Client: What is the target, and where is its site?

Consultant: It is a globin from Gammaproteobacteria. The site spans several helices and neighbouring loops, mixing aromatic, aliphatic and charged side chains.

Client: The target sequence is: MTTHRDLAALLGRERISAVVADFYDRVRHDPELGPTFAGVRDWDEVKARIGHFWWIDLGGQRYRDDVYNPHTVHRHFGVRPGQVDPWLRLFEATVRDHLPAELAEVWLTRARRMADWVRTELQNPTSNKKQED

The starting design, a 74-residue minibinder, is: SEEVKKAIREILRDFPKEYLEKNNGEIDIEDFKDEFVEVLEEKLEELGGEELEEYAEDFAFYAAFFRLFFKPFN

Structure prediction before any mutation:
Amino acid sequence: MTTHRDLAALLGRERISAVVADFYDRVRHDPELGPTFAGVRDWDEVKARIGHFWWIDLGGQRYRDDVYNPHTVHRHFGVRPGQVDPWLRLFEATVRDHLPAELAEVWLTRARRMADWVRTELQNPTSNKKQED
Amino acid sequence: SEEVKKAIREILRDFPKEYLEKNNGEIDIEDFKDEFVEVLEEKLEELGGEELEEYAEDFAFYAAFFRLFFKPFN
């Protein structure tokens, strides 16, 4: 069975980078998500840094010395938790456009689990802190 | 178990804040992952949840994903 940690080897760095780059091109021009990113000054750097994040998550060996500062990221890259659904929809469309269905689904299953975490833990932090299941 | 699930949620919520305080507001993804895994595995061994240790890296990336892609509150 293929897991998400196999994808870096199966897809290669160039293809993963291309998926992430295309995703941010679509985000940039999306009427709902695009305005959140109006402050971005270097889209190539956004693509490179986020592509590297996914590369590591998908089992790849580090190739950049990126250090992430959430305050800087949130000013330029961060979406609100309430925007997670349009974010995921666009991500799904992009991944499916680039990959065979089986491999796309492996990556998208991972992304959906991450999105579920965002929805449940942070949309209502007071309620989430009191719920244990 | 319920204790294990609660502990995982608390680490996912709290570890990123503690990490950022120790690391001057910065996250190195592999260092973050390694430290998260160490903290989570120690807690799982304490509570008898060792079967979940194979997922510790997955949980680390969930915690990092939120901090890197989403603003915590508006």
């Amino acid at each position: 069975m293929t897991t998400h940690r196999d994808l870096a080897a199966l897809l290669g760095r160039e293809r993963i980078s291309a998926v992430v780059a295309d995703f941010y091109d679509r985000v940039r021009h999306d009427p709902e998500l695009g305005p959140t990113f109006a402050g971005v000054r270097d889209w190539d750097e956004v693509k490179a840094r986020i592509g590297h994040f996914w590369w590591i998550d998908l089992g790849g060996q580090r190739y950049r010395d990126d250090v992430y500062n959430p305050h800087t990221v949130h000013r330029h890259f961060g979406v609100r938790p309430g925007q997670v659904d349009p974010w995921l929809r666009l991500f799904e469309a992009t991944v499916r456009d680039h990959l065979p269905a089986e491999l796309a689904e492996v990556w998208l299953t991972r992304a959906r689990r991450m999105a579920d975490w965002v929805r449940t833990e942070l949309q209502n932090p007071t309620s989430n802190k009191k719920q244990e299941d | 178990s319920e204790e294990v699930k609660k502990a995982i949620r608390e680490i996912l919520r709290d570890f990123p804040k503690e990490y950022l305080e120790k690391n001057n507001g910065e996250i190195d993804i592999e260092d973050f992952k390694d430290e998260f895994v160490e903290v989570l595995e120690e807690k799982l061994e304490e509570l008898g949840g060792e079967e979940l240790e194979e997922y510790a890296e997955d949980f680390a990336f969930y915690a990092a994903f939120f901090r890197l892609f989403f603003k915590p509150f508006n």

Consultant: All structures and outcomes here come from computational prediction, so real binding may differ. Each trial is compared with the reference, the best design so far.

Client: Trial 1 combines K6->R, R13->Y, F66->L and F70->N. Binder K6 and R13 make no stable contact, F66 touches target V118, and F70 nestles among target V79, P81, V84, W87 and V118.

Consultant: The set is predicted to be severely damaging, leaving no reliable binding mode. A small polar asparagine probably suits the hydrophobic pocket poorly, though the replacements cannot be separated.

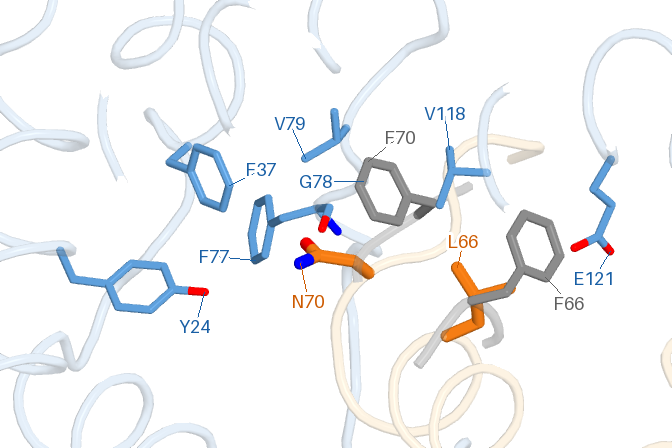
Binder F70->N and F66->L, with old side chains gray, new ones orange and target residues, including V79, V118 and E121, blue. Throughout, dashed lines are the polar contacts of just the one model drawn; a bond that most other predictions lack is treated as absent in the text.

Client: Trial 2 is L12->Q. This leucine, in the binder's first helix, rests against target W117.

Consultant: It underperforms badly in silico, and the binder's placement becomes uncertain. Glutamine's polar amide may cover the tryptophan ring less well.

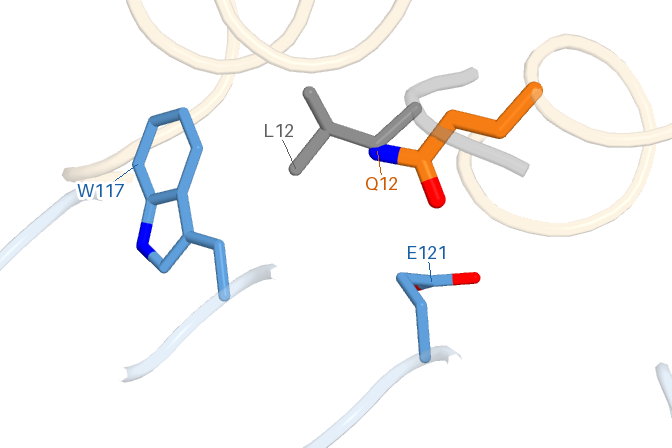
Binder L12->Q with target W117 and E121.

Client: Trial 3 makes D58->A, F65->W, F69->L and F70->R. Binder D58 pairs with target R5 and R110. The phenylalanines fill a hydrophobic region including target I50, F53, W54, W87 and V118.

Consultant: The predicted effect is strongly negative, with no dependable complex. Removing salt bridges, reshaping the core and putting charge into a nonpolar pocket could each contribute.

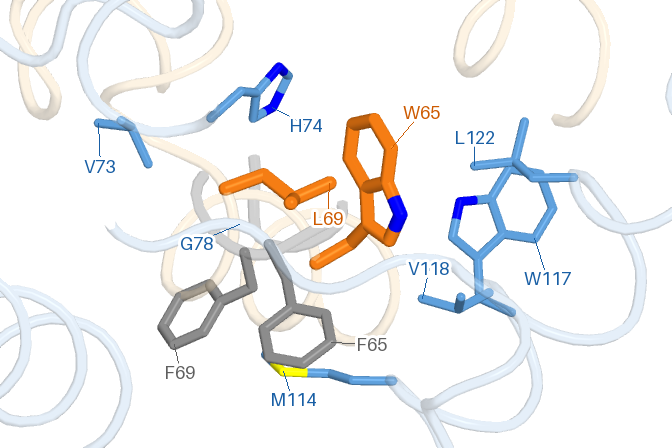
Binder F65->W and F69->L, overlaid on the earlier design's pose, with target H74, M114, W117 and V118.

Client: Trial 4 pairs Y62->E with L68->I in the binder's third helix. The tyrosine lies against target R113, M114 and W117, the leucine against target F53 and Y68.

Consultant: This greatly outperforms the start in silico and becomes the reference. Binder E62 forms salt bridges with target R110 and R113, while I68 touches target Y68 and makes a backbone hydrogen bond to target H74. Binder D58 and E30 each lose a salt bridge. An acid between arginines is a plausible source of the gain, but isoleucine may share the credit.

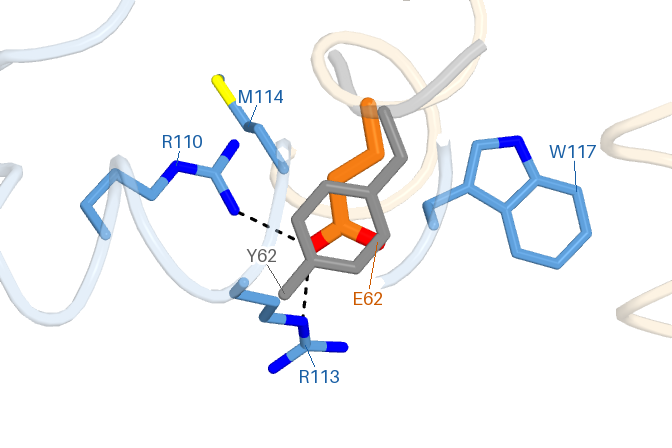
Binder Y62->E with target R110, R113, M114 and W117.

Client: Trial 5 is I68->A, at the isoleucine that touches target Y68.

Consultant: It is predicted to be highly damaging, and no convincing arrangement emerges. Alanine is probably too short to preserve that packing.

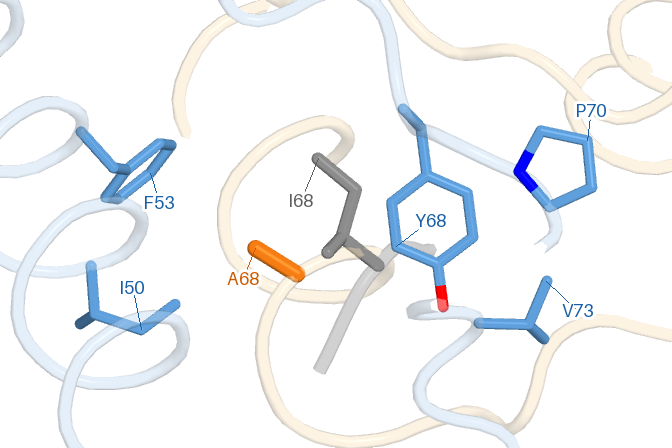
Binder I68->A with target F53, Y68 and P70.

Client: Trial 6 is F66->Y. In the reference, this ring contacts target W117, V118 and E121.

Consultant: It is predicted to be tolerated, with about equal performance, so the reference stays. Tyrosine keeps only the contact with target V118, and its hydroxyl apparently adds nothing useful.

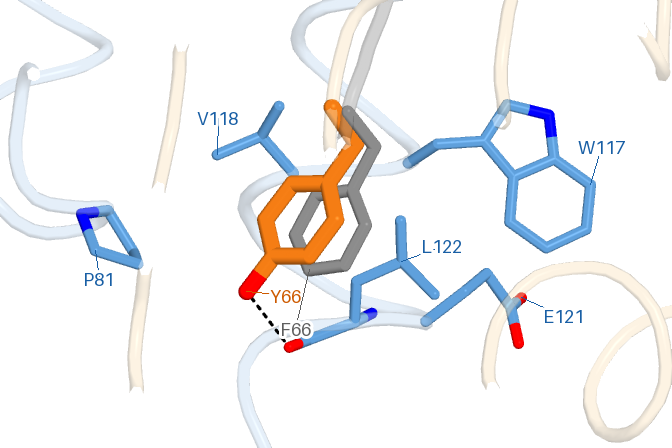
Binder F66->Y with target W117, V118 and E121.

Client: Trial 7 is F66->L alone, replacing the same ring beside target W117, V118 and E121.

Consultant: The predicted effect is positive, and this becomes the reference. Leucine fits against target W117, V118 and L122, while binder R9 gains a salt bridge with target E121. A smaller, branched side chain may settle better here. This also suggests that trial 1 suffers from its other replacements.

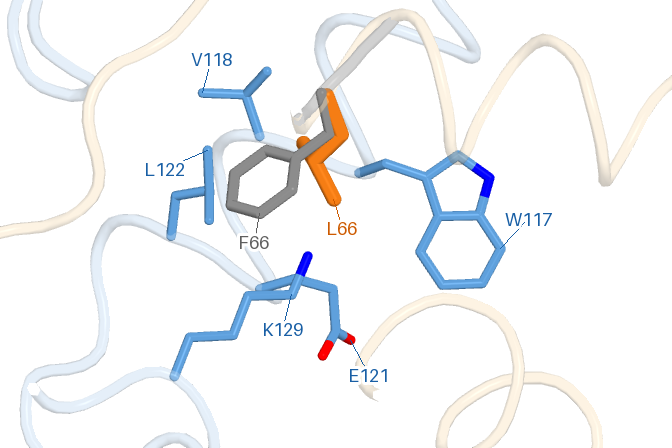
Binder F66->L with target W117, V118, E121 and L122.

Client: Trial 8 combines F65->I and I68->Y. Binder F65 sits among target F53, W87 and M114, and I68 meets target Y68.

Consultant: The pair underperforms heavily in silico, without a trustworthy docking position. Isoleucine could underfill the aromatic pocket, or tyrosine could crowd its neighbours.

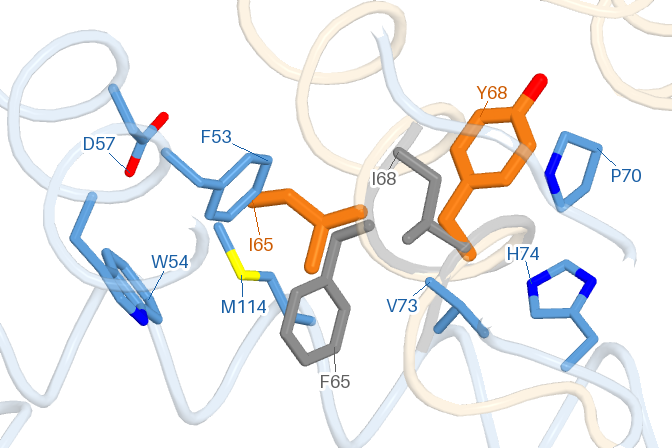
Binder F65->I and I68->Y with target F53, W54, P70 and H74.

Client: Trial 9 makes I68->L and N74->Q. The isoleucine touches target Y68, and the binder's terminal asparagine hydrogen-bonds to target Q131.

Consultant: The predicted effect is negative. Leucine contacts target Y68 and P70, but glutamine finds no lasting partner, and binder R67 leaves target P70. Either the altered branching or the lost hydrogen bond might matter.

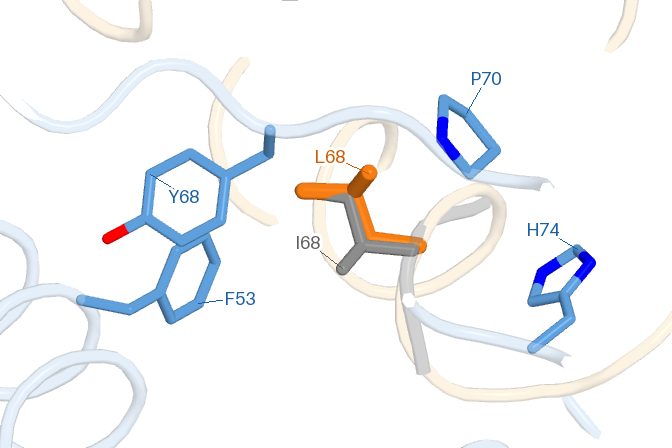
Binder I68->L with target F53, Y68, P70 and H74.

Client: Trial 10 brings E57->D, E62->F, I68->Q and N74->Q. Binder E57 grazes target R5, and E62 pairs with target R110 and R113. Binder I68 and N74 touch target Y68 and Q131 respectively.

Consultant: Together they are predicted to be very damaging, and the complex is left uncertain. Losing the acid beside the arginines and making binder position 68 polar are both plausible causes.

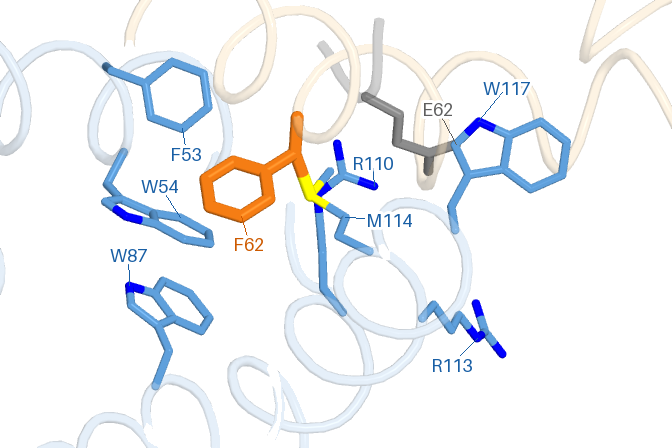
Binder E62->F with target R110, R113, M114 and W117.

Client: Trial 11 is F69->Q. The ring lies against target I50 and F53, and its backbone hydrogen-bonds to that of target V79.

Consultant: It underperforms by a wide margin in silico. Glutamine hydrogen-bonds to target Y24 and still touches I50, but loses F53 and the backbone pairing. A new polar bond seems poor compensation for a buried ring.

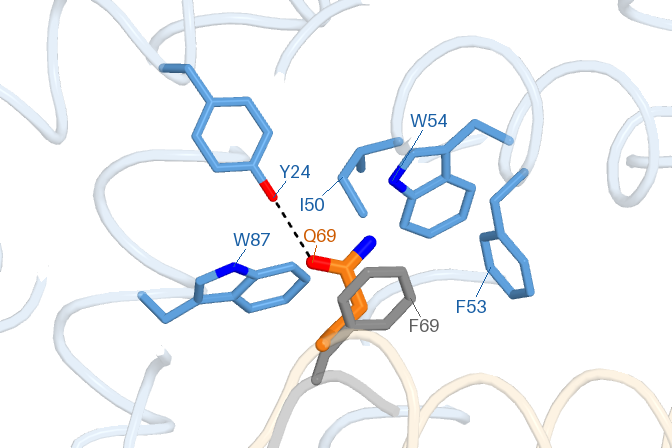
Binder F69->Q with target Y24, I50, F53 and W87.

Client: Trial 12 combines L12->D, D58->E, L66->V and P72->M. Both leucines touch target W117, with L66 also reaching V118 and L122. Binder D58 engages target H4, R5 and R110, while P72 brushes target H74.

Consultant: The predicted effect is sharply negative, with no credible placement. Aspartate and valine may be too short to maintain packing around target W117, though neither is tested alone.

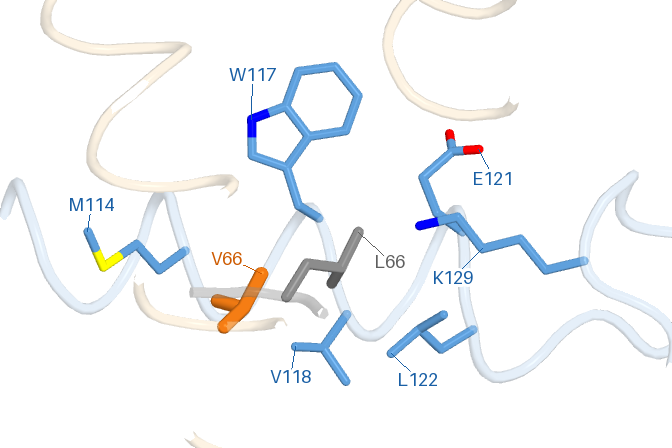
Binder L66->V, overlaid on the earlier design's pose, with target W117, V118 and L122.

Client: Trial 13 makes R9->M, D14->E, D58->N and F59->T. Binder R9 and D58 form salt bridges with target E121 and R5 respectively. Binder F59 touches target W117, and D14 has no regular partner.

Consultant: This is predicted to be seriously damaging. Methionine keeps its packing and asparagine its hydrogen bonds, but both salt bridges disappear. Threonine loses target W117, and binder E14 remains unengaged. The losses may be cumulative.

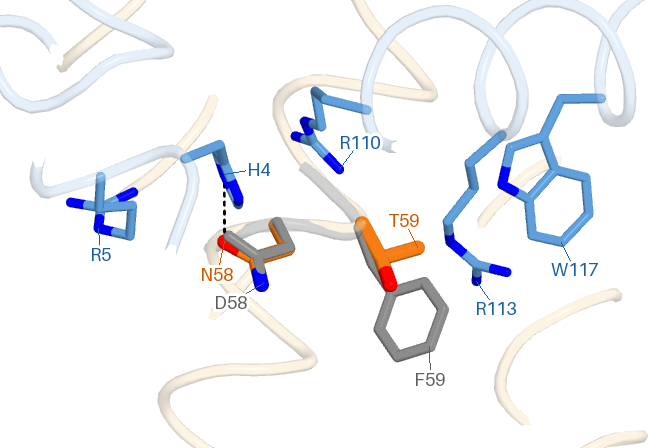
Binder D58->N and F59->T with target H4, R5, R110 and W117.

Client: Trial 14 pairs E30->I with F70->Y. Binder E30 leans on target R62, and F70 occupies the pocket of target V79, V84, W87 and V118.

Consultant: The pair falls far below the reference in silico, and the binder shifts. Isoleucine touches target I56 and R62, but tyrosine holds no consistent contact. The pocket may be unable to accommodate a hydroxyl, although E30->I could contribute.

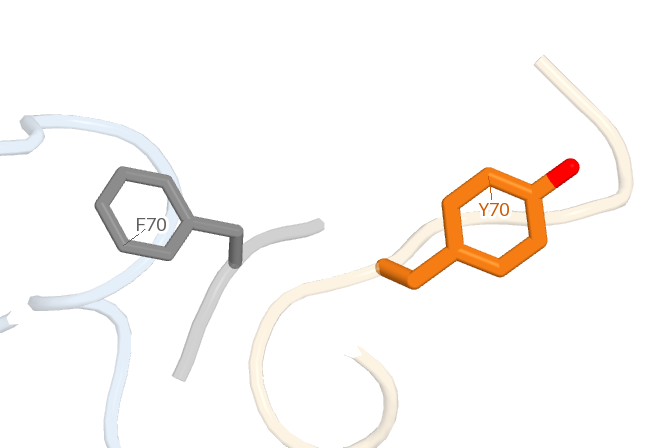
Binder F70->Y, with the old binder overlaid on the new pose and no target residue near enough to draw.

Client: Trial 15 is E21->K, at a first-helix glutamate with no persistent target contact.

Consultant: The replacement is predicted to be tolerated, essentially unchanged in performance, and is not kept. Lysine finds no partner either, so this position probably faces solvent.

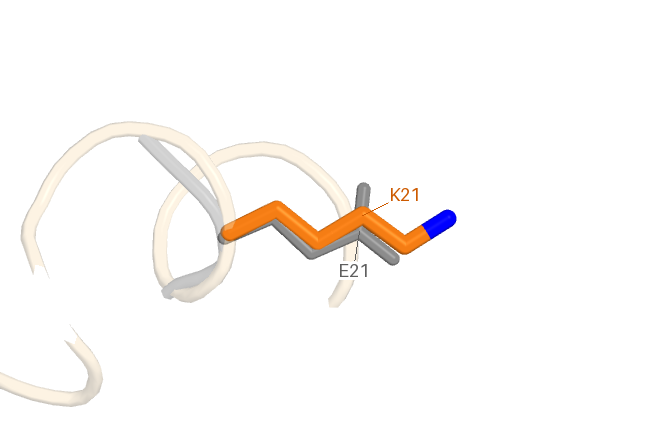
Binder E21->K, with no target residue within drawing range.

Client: Trial 16 combines E57->D, L66->E, F70->S and K71->Y. Binder E57 skims target R5, L66 meets target W117, V118 and L122, F70 fills its pocket, and K71 contacts target H74, G78 and V79.

Consultant: The predicted effect is deeply negative, and the binder moves. Aspartate gains a salt bridge with target R5, but binder E66 approaches the like-charged target E121. Serine only grazes the pocket, and tyrosine keeps just the backbone bond to target V79. Repulsion and an emptied pocket probably outweigh the gain.

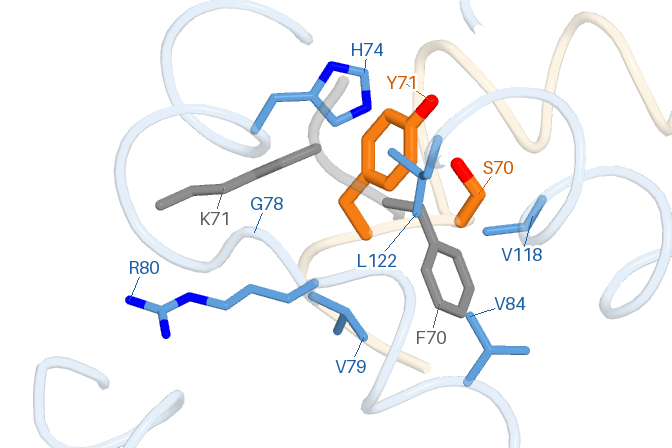
Binder F70->S and K71->Y with target H74, V79, V84 and V118.

Client: Trial 17 makes L12->K, D14->E, F61->L and N74->Q. Binder L12 touches target W117, F61 meets target F53, I56 and D57, N74 bonds to target Q131, and D14 is unengaged.

Consultant: The set is predicted to be advantageous and becomes the reference. Lysine still lies against target W117, perhaps through its long hydrocarbon stem, which glutamine and aspartate cannot match. Binder L61 retains target I56 and D57, Q74 only brushes target Q131, and E14 stays free. Binder R13 replaces R9 beside target E121, and binder I29 gains packing on target I56 and Y68. These contacts do not reveal which replacement helps.

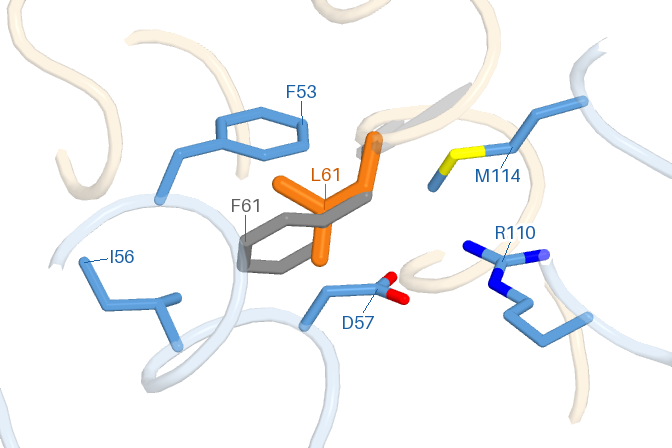
Binder F61->L with target F53, I56 and D57.

Client: Which design is best overall?

Consultant: That of trial 17, which far outperforms the start in silico and has a confidently predicted interface. It carries L12->K, D14->E, F61->L, Y62->E, F66->L, L68->I and N74->Q.

Its sequence is: SEEVKKAIREIKREFPKEYLEKNNGEIDIEDFKDEFVEVLEEKLEELGGEELEEYAEDFALEAAFLRIFFKPFQ

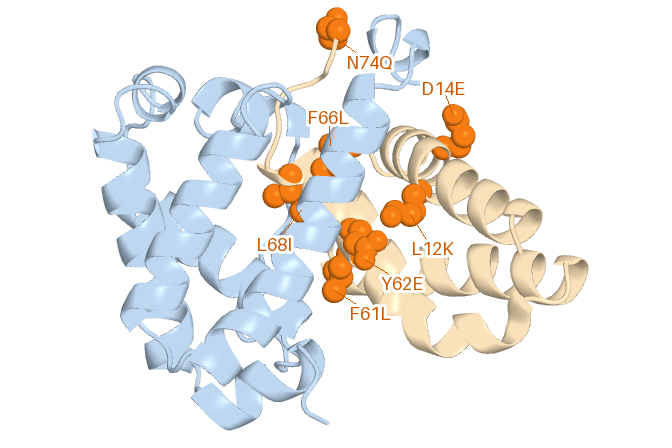
The final complex, with the target pale blue, the binder pale orange and side chains differing from the start as orange spheres.

Client: What does this target want from a binder?

Consultant: The predictions favor phenylalanines at binder positions 65, 69 and 70, filling the hydrophobic region around target F53, W54, W87 and V118, though only F69 is tested alone. Beside them, they favor leucine at binder 66 and isoleucine at 68, with backbone bonds from binder 69 and 71 to target V79.

Around that core, they favor acids at binder 58 and 62 facing target R5, R110 and R113. Target W117 seems best covered by leucine or lysine at binder 12, with a binder arginine nearby to pair with target E121.

They disfavor polar side chains at binder 69 and 70, alanine at 68, glutamine at 12 and, less certainly, an acid at 66. Extra polar contacts do not appear to repay lost core packing.